Researcher: The site on this bacterial transcriptional regulator is largely helical, with many small alanines and serines among a few larger hydrophobic and charged groups. How does a nanobody grip so many short side chains while satisfying the polar groups between them?

The target sequence is MELDDLRGHAESAAALLKSLANADRLLLLCQLMAGEKSVSELEALTGVRQPTLSQQLGVLRGEGLVATRRDGKWIYYSIASAEALAMLSALYALYCAPGKDEGGR

The starting nanobody is QLQLVESGGGLVQAGGSLRLSCTASGSTYAMGWFRQGPGKEREFVAVIFVKSGIAYYVDSVKGRFTISRDNAKNTLYLQMNSLKSEDTAVYYCAAAETRGVRFAYWGKGTRVTVSS

Predicted structure:
């Protein structure tokens, strides 16, 4: 692999990691792993309130990590990035998996 | 235009197995399965990265579902074992053509019904 190709890959990976390096965005993405959700559902599930909620969803959409679809008056968000799905699946298994007790017992 | 065609859906009893297929008309970087159950939103099921073969799953299907790919046939599979009534859904194949590009290509879906 040429150094220029490796540098390009490293830059892409770093950009993804920067996009994920925010607790509110991680909470939103974790909820979207279970299916697409409206803005009001995301607010209820995560506790991230307006205007921060709209700002963070905007960041995720602008970075290509989520997509939207319109259903009547409602806008639904879903995870759109294969790389984001992979990273979140790993993070969920490490931090969020229900019923696991991995230490201190 | 990348085209995706799913097949293999049907009616199966709880505890049973079913294998879904999805044939792609061109090269892909990542392929995945999503599903939409009755009265529910479409949700992620599994993704596979074509070159590495590395796969990831939503927690609710781990240990029961296996995503795989036959590179020679350009065909994606979802082996579904130990099926439950909550697995009832229309299953969609999706693909991203290159790294960093969203899932832009979707099949029409194949229906899976799990009876109790």
């Amino acid at each position: 692999m040429e150094l220029d190709d490796l540098r390009g890959h490293a830059e892409s990976a770093a950009a993804l990691l920067k996009s994920l390096a925010n607790a509110d965005r991680l909470l939103l993405l974790c909820q979207l792993m279970a299916g697409e959700k409206s803005v009001s559902e995301l607010e209820a599930l995560t506790g991230v309130r307006q205007p921060t909620l709209s700002q963070q969803l905007g960041v995720l959409r602008g970075e290509g990590l989520v997509a939207t679809r319109r259903d009547g008056k409602w806008i639904y968000y879903s995870i759109a990035s294969a790389e984001a799905l992979a990273m979140l699946s790993a993070l969920y298994a490490l931090y969020c998996a229900p019923g696991k007790d991995e230490g201190g017992r | 235009q990348l085209q995706l065609v799913e097949s293999g859906g049907g009616l199966v009893q709880a505890g049973g197995s079913l294998r879904l297929s999805c044939t792609a008309s061109g090269s892909t970087y990542a392929m995945g399965w999503f599903r939409q159950g009755p009265g529910k939103e479409r949700e992620f099921v599994a993704v596979i990265f074509v070159k590495s073969g590395i796969a990831y799953y939503v927690d609710s299907v781990k240990g029961r579902f296996t995503i795989s790919r036959d590179n020679a046939k350009n065909t994606l599979y979802l082996q579904m074992n130990s099926l439950k009534s909550e697995d009832t859904a229309v299953y969609y194949c999706a693909a991203a053509e290159t790294r960093g590009v969203r899932f832009a290509y979707w099949g029409k879906g194949t229906r899976v019904t799990v009876s109790s």

Modeller: We can compare variants, each against the best design so far, which I call the reference. All structures and binding effects here are computed, not measured. Numbering runs sequentially along each chain, without an antibody scheme.

Researcher: The first trial is Y56L/F103Y. Binder Y56, just past CDR2, rests on target A86 and S89. F103, in CDR3, touches target A82 and L85 and makes a backbone-to-backbone hydrogen bond with A80. What is the consequence for binding?

Modeller: Greatly reduced binding is predicted. The variant has no reliable pose, so contacts cannot explain the loss, and this pair alone cannot tell us which substitution is responsible.

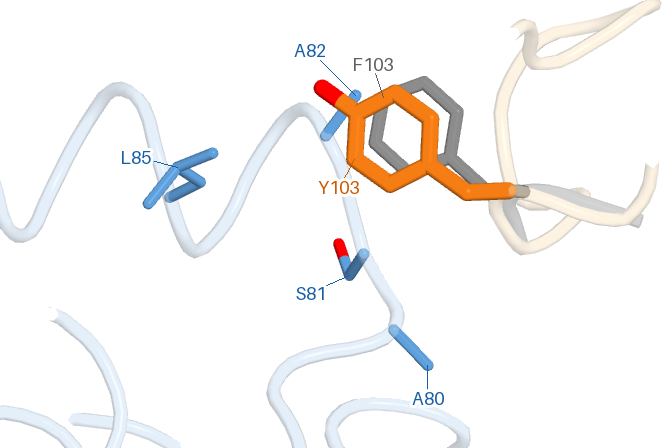
Binder F103Y beside target A80, S81, A82 and L85, with the old side chain gray, the new one orange and target residues blue. These views use one predicted model apiece and draw its polar contacts as dashes; some don't hold up in repeat predictions, and the text doesn't count them.

Researcher: Binder F49, in CDR2, lies against target A82, E83 and A86. How would F49M change engagement?

Modeller: It is predicted to weaken engagement sharply, leaving the binder's placement uncertain. Methionine is also hydrophobic, but a flexible chain may cover this stretch of helix less well than a flat ring.

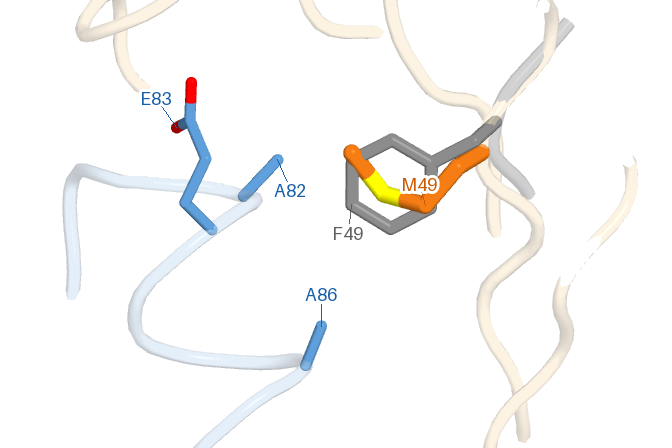
Binder F49M with target A82, E83 and A86.

Researcher: Binder Y29, in CDR1, leans on target E83 and hydrogen bonds to it. True or false: Y29E binds less tightly than the reference.

Modeller: True, much less tightly in the prediction, and no dependable pose emerges. The substitution probably trades a hydrogen-bond donor for a negative charge that repels target E83.

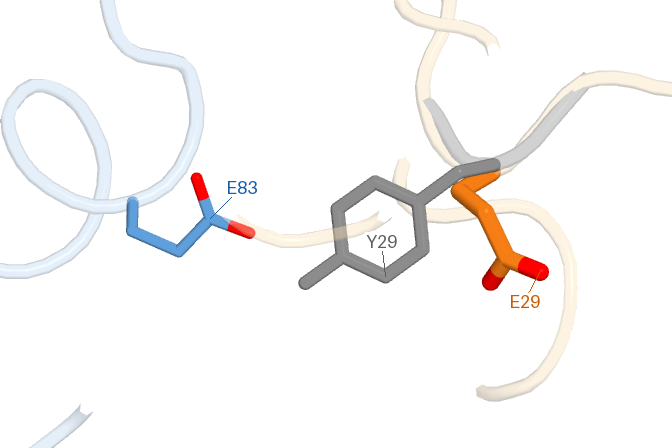
Binder Y29E with target E83.

Researcher: Does Y56L alone, replacing the binder ring over target A86 and S89, improve complementarity?

Modeller: No, predicted binding worsens, and the pose is unresolved. Leucine may lack the reach and broad face of tyrosine. The loss is smaller than with Y56L/F103Y, which suggests that F103Y adds a cost in that pair.

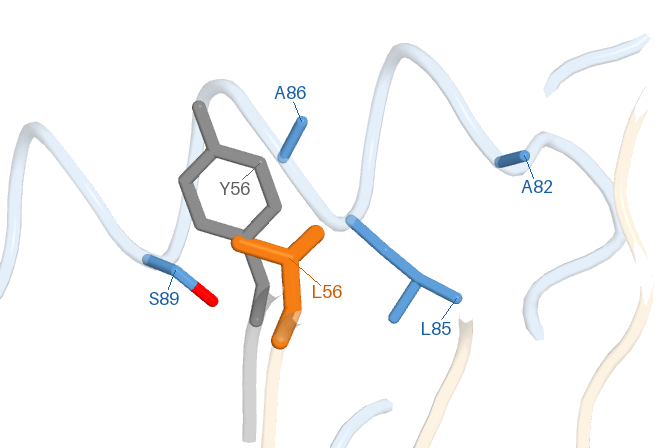
Binder Y56L with target A82, L85, A86 and S89.

Researcher: F103L removes the binder ring that touches target A82 and L85. In which direction does it push binding?

Modeller: Upward, by prediction, so this variant becomes the reference. L103 keeps the backbone bond to target A80 and sits against A80 and A82, giving up L85. A compact nonpolar side chain may fit better where the target's loop meets its helix.

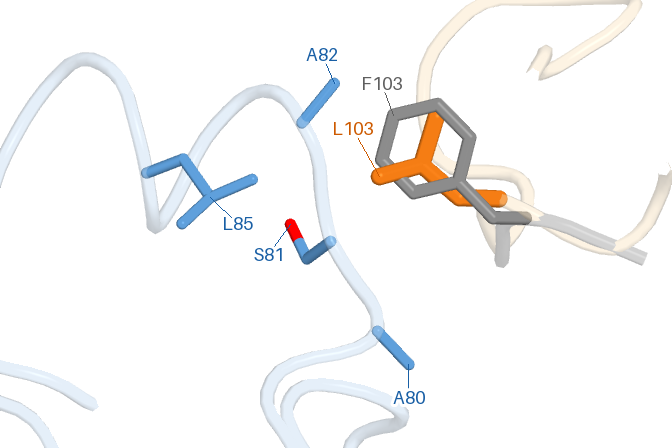
Binder F103L with target A80, S81, A82 and L85.

Researcher: With L103 in place, take F49I/R102S. Binder F49 covers target A82, E83 and A86, while R102 in CDR3 touches target A80. Is the pair likely to hurt?

Modeller: Yes, it is expected to hurt binding. I49 only grazes target A82, while S102 hydrogen bonds to the backbone of target G64. Lost helix coverage plausibly outweighs the new bond, though the two effects are not separated.

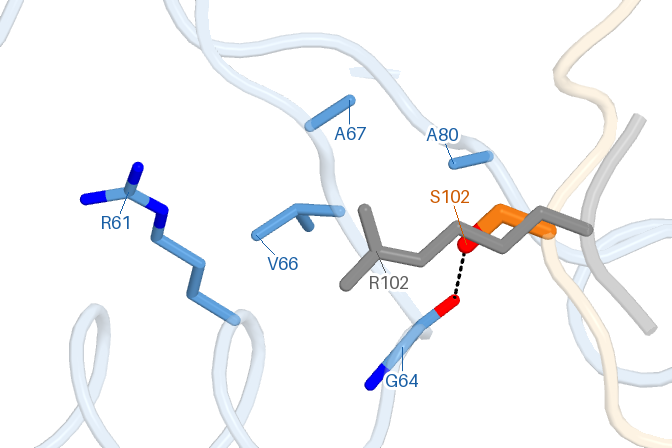
Binder R102S with target R61, G64, V66, A67 and A80.

Researcher: Y29A/F49L replaces two binder rings, one on target E83 and the other across A82, E83 and A86. Summarise the effect.

Modeller: Severely reduced binding is predicted, with no trustworthy pose. Removing both aromatic faces around target E83 may leave too little to seat the binder on the helix.

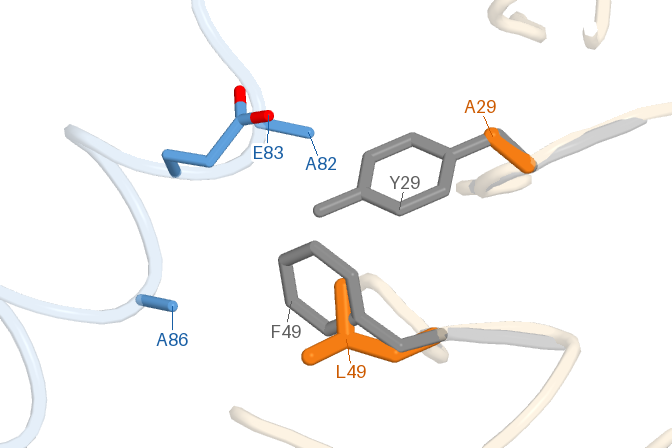
Binder Y29A/F49L, laid onto the earlier design's pose, with target A82, E83 and A86.

Researcher: In CDR3, binder R99 touches and hydrogen bonds to target H9, and R102 rests on target A80. What would R99S/R102Q do to engagement?

Modeller: It strengthens modelled engagement, and both substitutions join the reference. Q102 still touches target A80 and hydrogen bonds to the backbones of G64 and V66. S99 merely brushes target E83, and binder R42 loses its backbone bond to target E36. Glutamine's amide suits exposed backbone groups, a plausible source of the gain, although it is not tested alone.

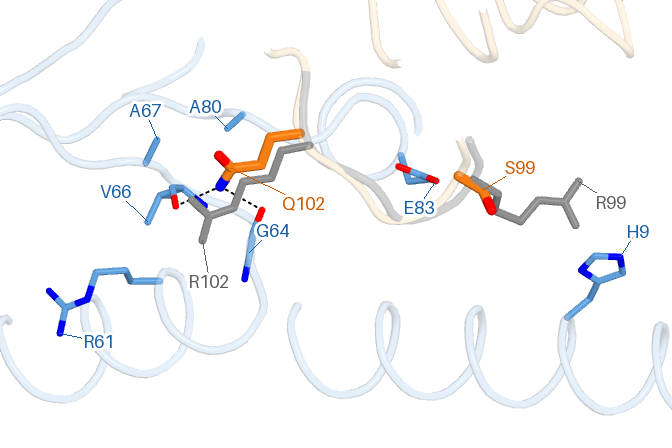
Binder R99S/R102Q with target residues including H9, G64, V66, A80 and E83.

Researcher: S99T/Q102V alters that faint contact with target E83 and the amide bonded to target G64 and V66. True or false: it binds less tightly than the reference.

Modeller: True, and the computed loss is large. T99 gains a hydrogen bond to target E83, and binder R42 regains its bond to target E36. However, V102 only rests against target G64 and A80, and binder L103 loses contact with target A82. Valine's side chain cannot hydrogen bond, and the gains elsewhere apparently fail to compensate.

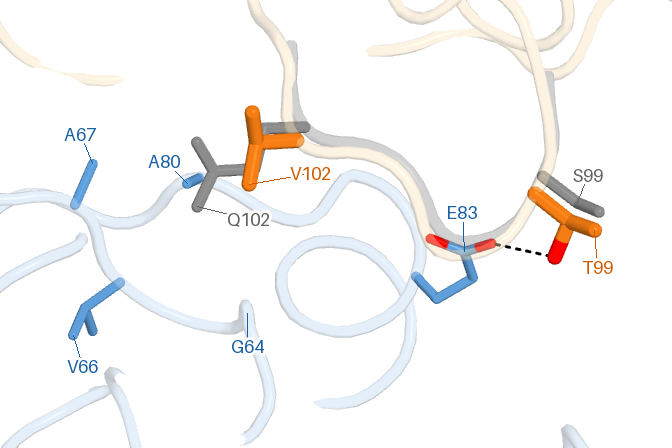
Binder S99T/Q102V with target G64, V66, A67, A80 and E83.

Researcher: Binder T98 has no consistent target contact, and S99 hardly reaches target E83. Does T98S/S99R improve the fit?

Modeller: Yes, predicted binding improves, making this the reference. R99 hydrogen bonds to target H9 and S12, while S98 still has no steady partner. Arginine's reach probably helps, which would mean the earlier R99S/R102Q gain comes despite losing it. An indirect contribution from T98S remains possible.

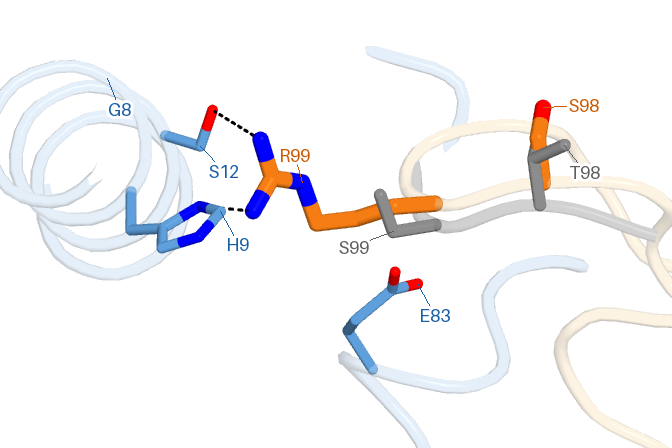
Binder T98S/S99R with target G8, H9, S12 and E83.

Researcher: F49Y/L103W enlarges two binder residues, the first over target A82, E83 and A86 and the second against A80 and A82. Which way does binding move?

Modeller: Steeply downward in the prediction, without a credible pose. The added hydroxyl may be costly to bury, or tryptophan may crowd the site, but there are no contacts to settle it.

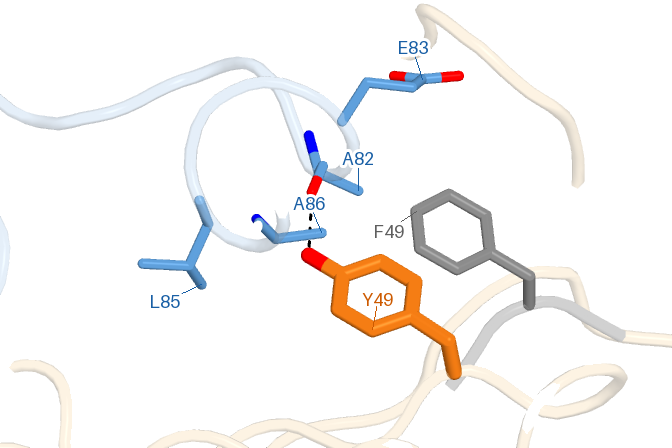
Binder F49Y with target A82, E83, L85 and A86.

Researcher: Binder A30, in CDR1, just reaches target A82, and G100, in CDR3, bonds through its backbone to target E83. Is A30S/G100S likely to harm the interaction?

Modeller: Yes, considerable harm is predicted. Both serines keep those contacts, and binder V47 now touches target A82, but binder Y29 loses both its packing and its hydrogen bond with target E83. One or both serines may shift the loops enough to displace that tyrosine.

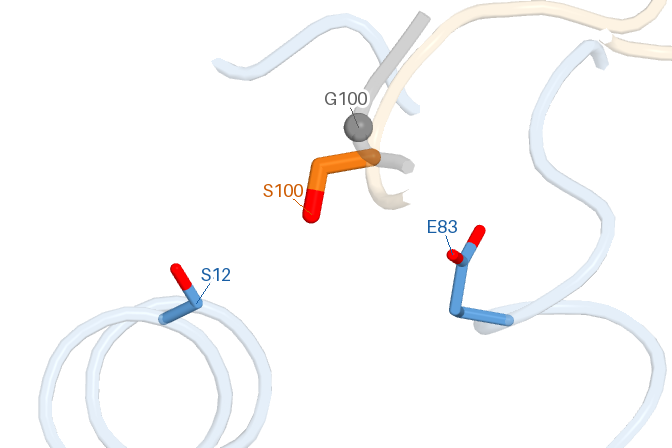
Binder G100S with target S12 and E83.

Researcher: Neither binder A55, at the end of CDR2, nor A96, at the base of CDR3, steadily touches the target. What is the consequence of A55T/A96V?

Modeller: Much weaker predicted binding, with no settled pose. Interface contacts do not explain this. The branched side chains might disturb the packing that supports the binder's loops.

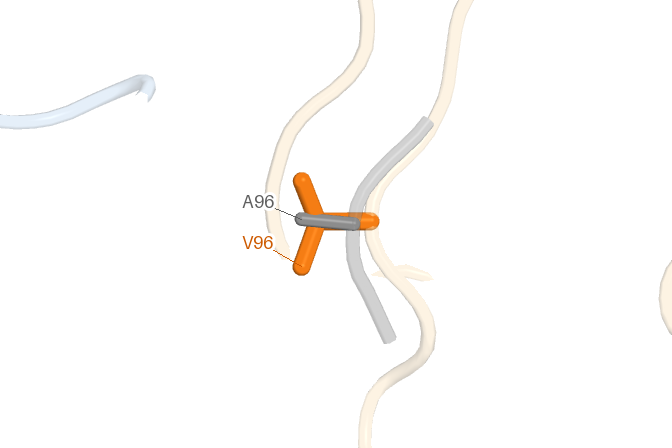
Binder A96V, laid onto the earlier design's pose, with no target residue near enough to be drawn.

Researcher: F49D/L103I replaces the binder ring on target A82, E83 and A86 and the leucine on A80 and A82. How does engagement change?

Modeller: Modelled engagement weakens greatly, and the binder cannot be placed with confidence. Aspartate would put a negative charge near target E83 and two methyl groups, a likely mismatch. Isoleucine's share is unknown.

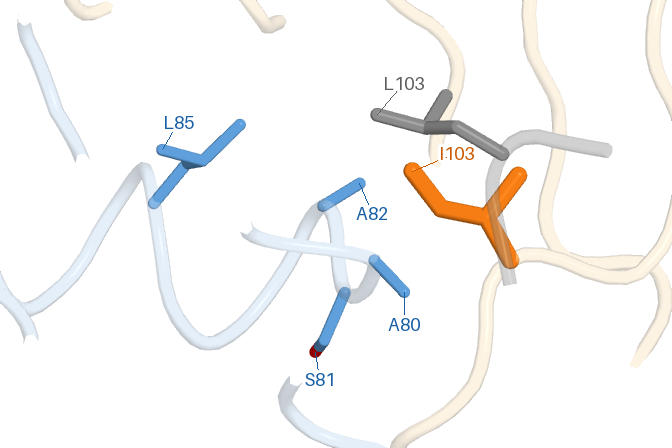
Binder L103I with target A80, S81, A82 and L85.

Researcher: Binder G100 bonds to target E83, and L103 sits on target A80 and A82. True or false: G100N/L103F binds less tightly than the reference.

Modeller: True, it is predicted to bind less tightly. Both backbone bonds persist and F103 adds contact with target L85, but binder E43 leaves target A34. The extra bulk may shift the binder, so touching more residues locally need not help overall.

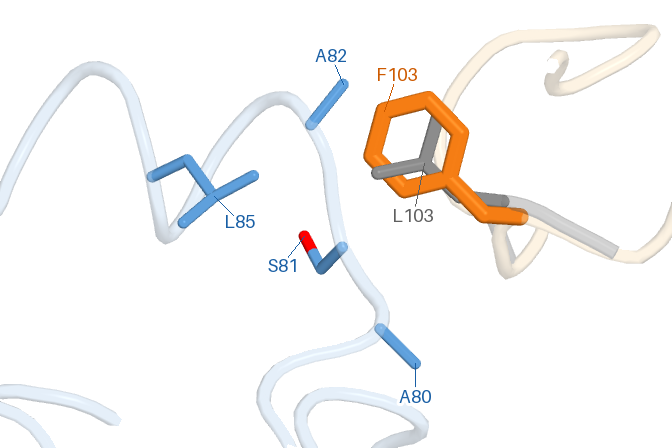
Binder L103F with target A80, S81, A82 and L85.

Researcher: Binder Q102 bonds to target G64 and V66, next to L103 on target A80 and A82. Does Q102G/L103F improve complementarity?

Modeller: No, computed binding worsens greatly. G102 loses both bonds and scarcely touches target A80. F103 keeps its backbone bond and lies on target A82 and L85. As with S99T/Q102V, a large loss accompanies removal of the amide, which suggests that it matters, though L103F may contribute.

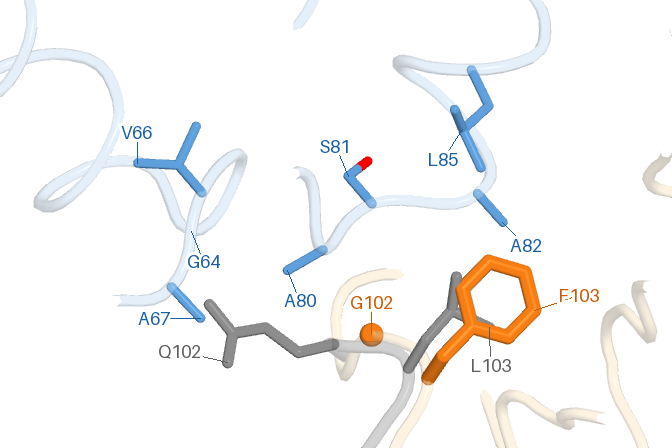
Binder Q102G/L103F with target residues including G64, V66, A80, A82 and L85.

Researcher: Which design ranks highest overall?

Modeller: The one carrying T98S/R102Q/F103L relative to the start. Its predicted binding is far better than the starting design's, with moderate confidence in the modelled interface.

Its sequence is QLQLVESGGGLVQAGGSLRLSCTASGSTYAMGWFRQGPGKEREFVAVIFVKSGIAYYVDSVKGRFTISRDNAKNTLYLQMNSLKSEDTAVYYCAAAESRGVQLAYWGKGTRVTVSS

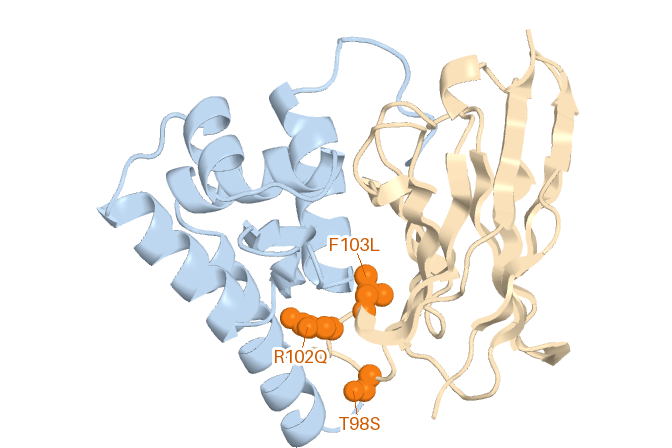
The whole final complex, with the target pale blue, the binder pale orange and side chains that differ from the start as orange spheres.

Researcher: What does this target want from a binder?

Modeller: The predictions favor aromatic rings along its helix: binder Y29 on target E83, F49 across target A82, E83 and A86, and Y56 on target A86 and S89. In CDR3, they favor a long donor, R99, reaching target H9 and S12, and a small G100 whose backbone bonds to target E83. They also favor an amide, Q102, for the backbone of target G64 and V66, and a compact L103 against target A80 and A82. Several of these preferences rest on paired substitutions.

The framework adds contacts that no trial varies: binder F34 and F44 on target L85, F44 also on target M33, E41 on target G35 and E36, E43 on target A34, and D59 on target Y92.

The predictions argue against acids near target E83, removing the three rings, losing the amide at binder position 102, or placing an aromatic at 103. They also counsel care in enlarging the binder's small residues at 30, 55, 96 and 100, even those that never steadily touch the target.